The target was a Cupin 2 conserved barrel domain-containing protein from bacteria: MAGMLKLKNKVRKPNVVELKPWKSIHDTIKEPMVTGLGPLDIPDSVLAMGFARITKPDTLGFPSHKHNFDQWVYLIGDSRNFADFDADVEILLGDKVVKINYPCYIFIPKNVMHCPLEIKRVGKPFLFIDARVTPDASVRPKKRIAIQEVKYIAKNNKAPKAKAAPKAAAKAAPKKAARPAPKKAAKPAPKK

The starting design was an 83-residue minibinder: DPFAAFRAALDGDPERLQRLMRKAGQQLKAEHPDAVRKVNALASFVLEESAAGRRPSSSGLSPEDRAVFARYLAILRKVKRAE

The site lay mostly on target loops, around I25 to T28 and F62 to K66, with strands supplying D58, T59, P116 and E118. The binder met it chiefly through helices 2 and 3. However plausible they seem, all the structures and outcomes here were computed, not measured. Each step mutated the parent, meaning the best binder so far.

## Step 1: S44A/A51S

In binder helix 3, S44 hydrogen-bonded to the backbone of target S64, while A51 grazed target K167. With S44A/A51S, the binder was predicted to hold the target about as firmly. A44 lost the bond but still rested against target S64, suggesting that the bond was dispensable. The parent stayed.

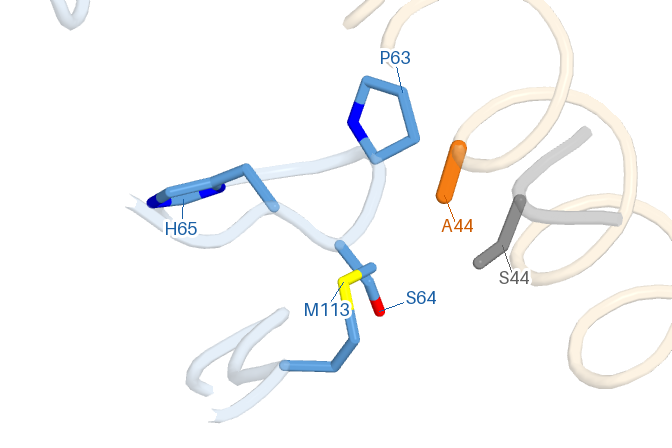
S44A near target S64 and H65, with the old side chain gray, the new one orange and target residues blue. Dashes in these pictures mark polar contacts in a single prediction; the discussion ignores those that don't recur across predictions.

## Step 2: Q26R

Q26, in binder helix 2, brushed target D27, T28 and D58. If it became arginine, the prediction ran, the binder would bind about equally well. R26 formed a salt bridge with target D58, but the bond from binder S44 to the target backbone disappeared, perhaps offsetting it. The mutation was dropped.

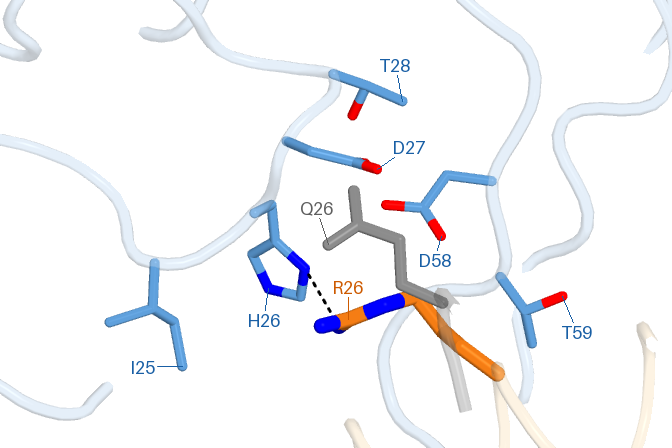
Q26R beside target D27, T28 and D58.

## Step 3: R22V/A43Y

Binder R22 lay against target I25 and H26, hydrogen-bonding to the latter, and binder A43 sat on target P63. The pair was classed as sharply reducing predicted affinity and was discarded. No reliable pose emerged. Valine may have been too short, or tyrosine too bulky, but their effects could not be separated.

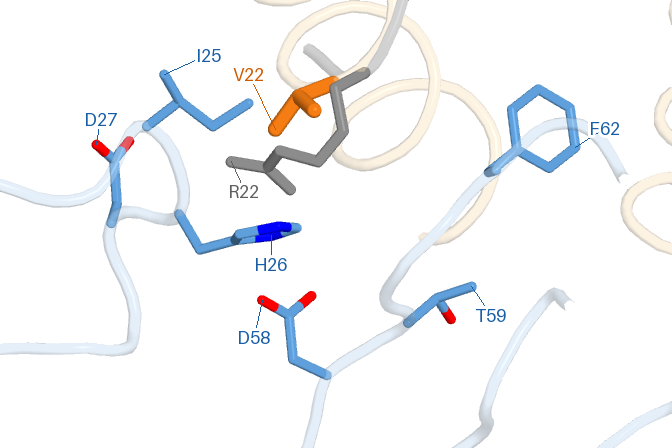
R22V laid onto the parent's pose, near target I25 and H26.

## Step 4: L10I

L10, in a binder loop, had no lasting contact with the target. With L10I, the modelled grip was about as firm as before. Isoleucine found no partner either, and the parent was retained.

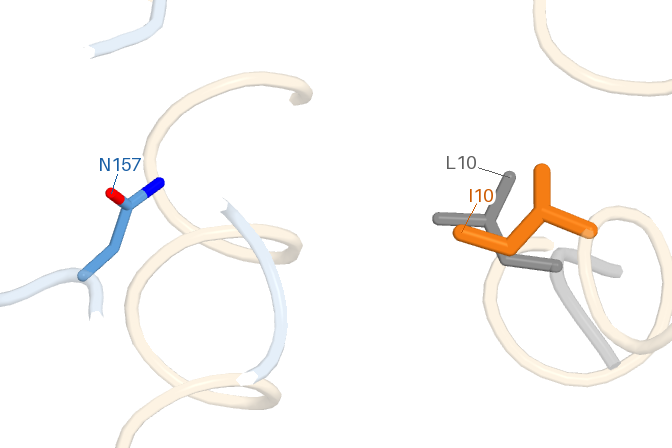
L10I shown with target N157.

## Step 5: N40Q/Y72I

N40, in binder helix 3, nestled against target F62 and P116 and hydrogen-bonded to both backbone and side chain of target S64. Y72, in binder helix 4, also leaned on that phenylalanine. With both replaced, the binder was expected to bind far worse, and it was set aside. It could not be placed with confidence. Glutamine's extra carbon might have misaligned the amide, though losing the aromatic ring could also have mattered.

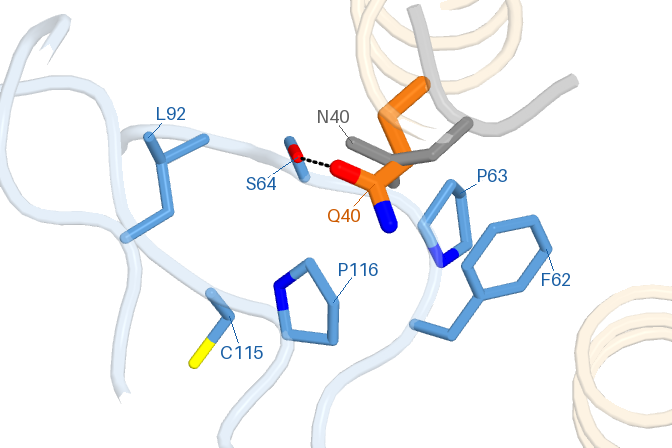
N40Q among target F62, S64 and P116.

## Step 6: D11P/Q26V

Binder loop residue D11 made no steady contact, and Q26 only skimmed target D27, T28 and D58. The computed verdict was roughly neutral for affinity, so the parent stood. P11 engaged nothing and V26 just reached target D58, again suggesting that position 26 contributed little.

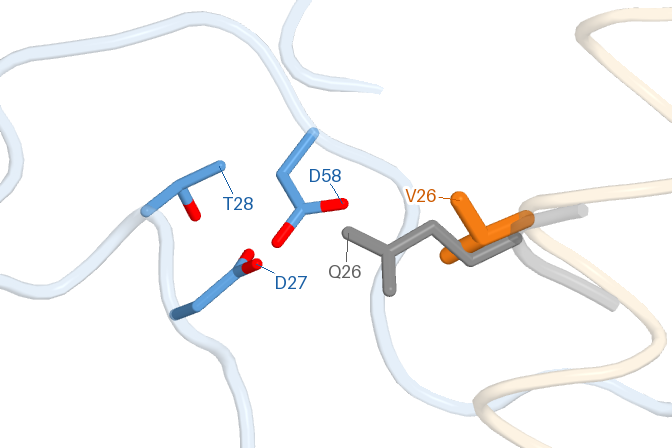
Q26V near target D27, T28 and D58.

## Step 7: L17N

L17 sat in binder helix 2 without a steady target partner. With L17N, the binder was predicted to hold the target more firmly, and this became the parent. The pose shifted, but N17 had no steady partner either, so the contacts did not explain the gain.

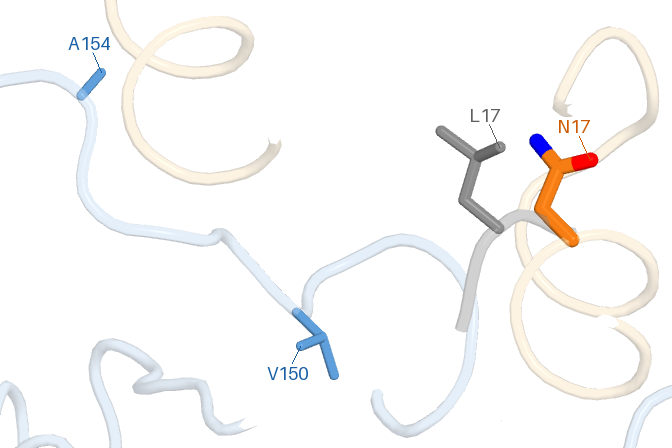
L17N shown with target V150 and A154.

## Step 8: R19K/R22Y

In this parent's helix 2, R19 rested on target I25 and R22 on target H26. If both mutations were made, the binder was expected to bind far better, and both were carried forward.

K19 kept the contact with target I25. Y22 spread across target I25, H26 and D58, hydrogen-bonding to D58 and the backbone of D27. As the pose shifted, binder D13 and K23 formed salt bridges with target K6 and D27 respectively, and binder P14 met target L5. A broad ring tipped with a hydroxyl plausibly suited this partly greasy, partly polar patch, although neither mutation was tested alone.

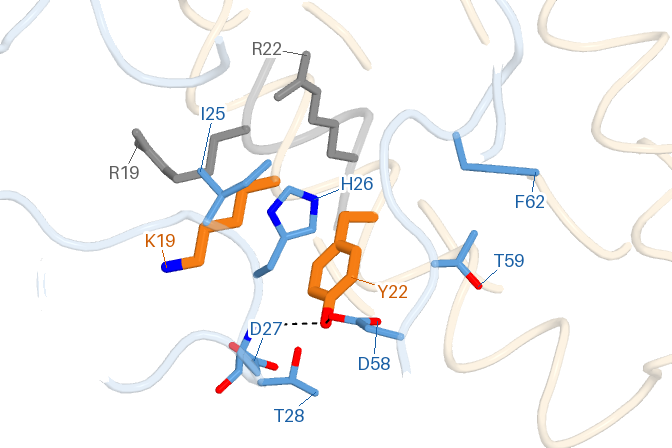
R19K/R22Y beside target I25, H26, D27 and D58.

## Step 9: A51D

A51, in binder helix 3, now had no persistent contact. A51D was classed as about neutral for predicted affinity and was not kept. The aspartate paired with target K142, while binder P14 traded target L5 for R144. Charges must shed water to pair, which may be why the bridge bought so little.

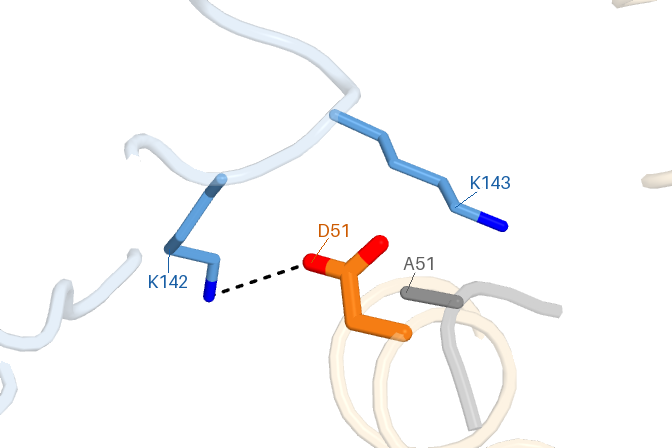
A51D near target K142 and K143.

## Step 10: P56A

P56 occupied a binder loop with no steady hold on the target. With P56A, the modelled binder held on about as firmly. Alanine was equally unengaged, and the proline stayed.

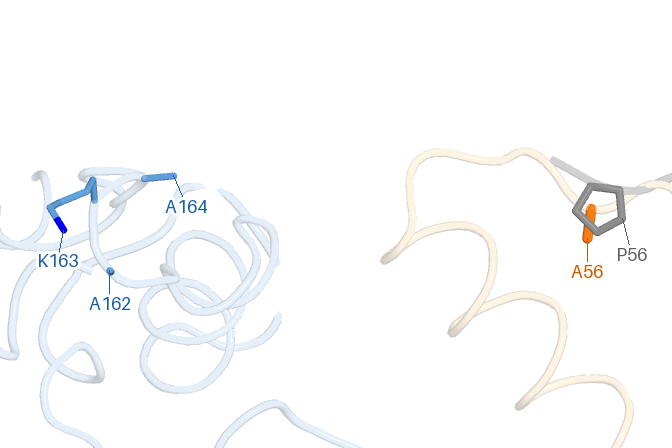
P56A shown with target A162, K163 and A164.

## Step 11: N40R

Binder N40 fitted against target F62, P63 and P116, with its hydrogen bonds to S64 intact. Given arginine there, the binder was predicted to bind worse, so asparagine remained. R40 still touched target F62 but reached for target T59 and E118, forming a hydrogen bond and a salt bridge. Binder K29 lost those very interactions. Arginine apparently abandoned target S64 only to take over partners that were already served.

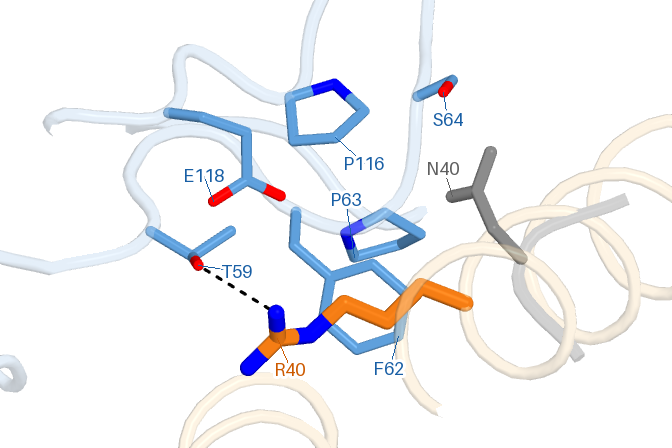
N40R among target T59, F62, S64 and E118.

## Step 12: Y22R/A52N

Binder Y22 spanned target I25, H26, D27 and D58, while A52 in helix 3 had no regular partner. The computed classification was strongly affinity-reducing, and the pair was rejected. R22 bonded to target H26 and formed a salt bridge with D58, but missed I25 and D27. Binder K29 also lost its bond to target T59. Since N52 made no steady contact, losing tyrosine was the likelier cause.

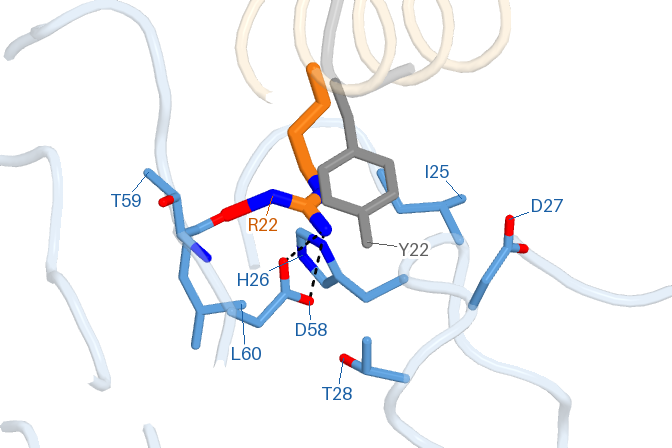
Y22R near target I25, H26, D27 and D58.

## Step 13: R54K

Binder loop residue R54 made glancing contact with target A162. With R54K, the predicted hold was much the same, leaving the parent in place. Lysine lost even that touch, which had probably been worth little.

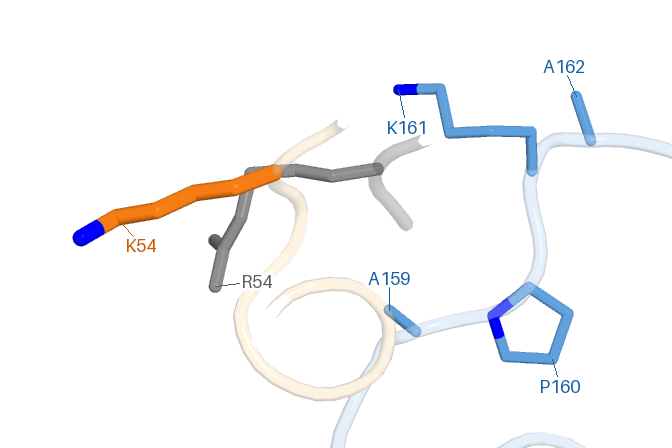
R54K shown with target K161 and A162.

## Step 14: A41M

A41, in binder helix 3, scarcely reached target A168. If it became methionine, binding was expected to be about equally good. The longer side chain found no stable contact, so its bulk seemingly went unused, and it was not adopted.

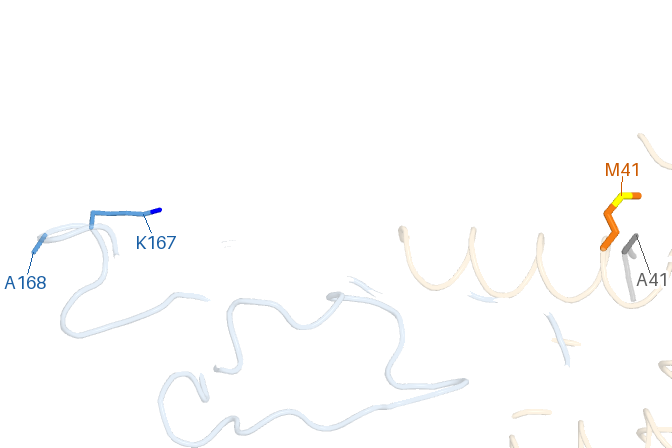
A41M near target K167 and A168.

## Step 15: Y22R/E48A

Binder Y22 covered the patch around target H26 and D58. E48, in binder helix 3, lay along target K66 and M113 and hydrogen-bonded to the K66 backbone. This pair was classed as greatly reducing predicted affinity and was dropped. R22 contacted target I25 and H26 but neither D27 nor D58, A48 lost its contacts, and binder D13 parted from target K6. Either mutation could have contributed.

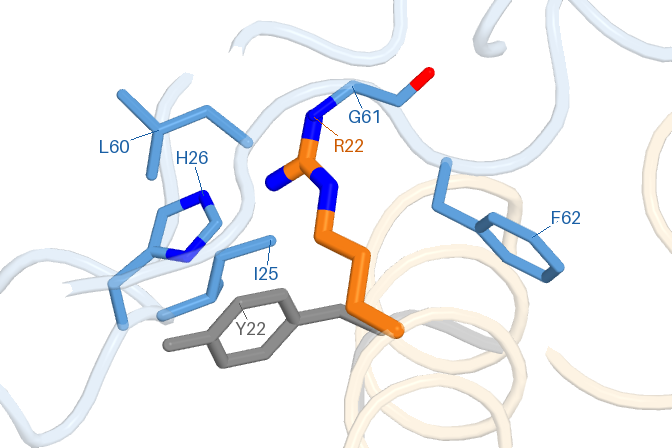
Y22R with the parent laid onto the new pose, near target I25, H26 and F62.

## Step 16: K19M/N40V

Binder K19 leaned on target I25, and N40 bonded to target S64 amid F62, P63 and P116. With K19M/N40V, the binder was predicted to hold the target far less firmly, and the parent stayed. There was no trustworthy pose to inspect. Valine's side chain cannot hydrogen-bond, which fitted the earlier losses at position 40, though K19M may have shared the blame.

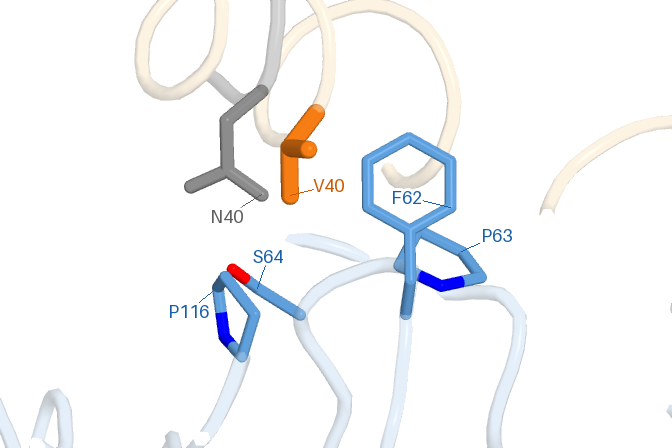
N40V among target F62, P63, S64 and P116.

## What the predictions favored

The best design carried L17N/R19K/R22Y and was predicted to bind far better than the start, with a confidently modelled interface: DPFAAFRAALDGDPERNQKLMYKAGQQLKAEHPDAVRKVNALASFVLEESAAGRRPSSSGLSPEDRAVFARYLAILRKVKRAE

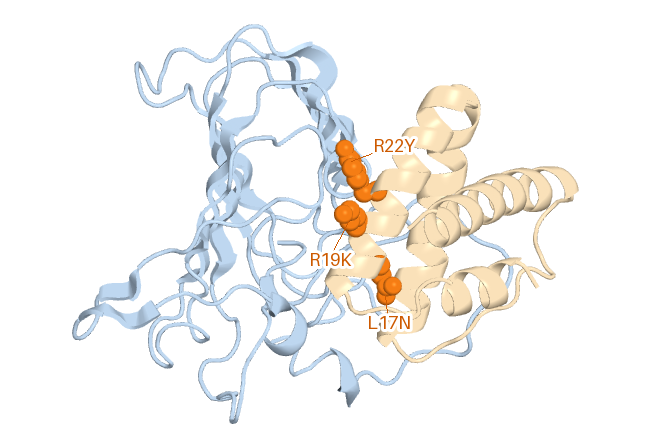
The final complex, with the target pale blue, the binder pale orange and the L17N/R19K/R22Y side chains as orange spheres.

The predictions favored two apparent anchors on the binder. One was tyrosine at 22, laying its ring against target I25 and H26 while hydrogen-bonding to D27 and D58. The other was a short amide at 40, bonding to target S64 beside F62, P63 and P116.

Around them, binder M21, A43, L47 and Y72 offered nonpolar surface to target F62 and P63, and binder E48 reached target K66 and M113. Binder lysines at 23 and 29 met target D27 and E118, while acids at 13 and 15 met target K6. Lysine at 19 arrived with the tyrosine, and asparagine at 17 helped for reasons unseen.

Mutations in the binder's loops and extra salt bridges from positions 26 or 51 brought no clear predicted gain. The thing to avoid was replacing either anchor: every variant that gave up binder Y22 or N40 was predicted to bind worse, even when it gained a salt bridge in exchange.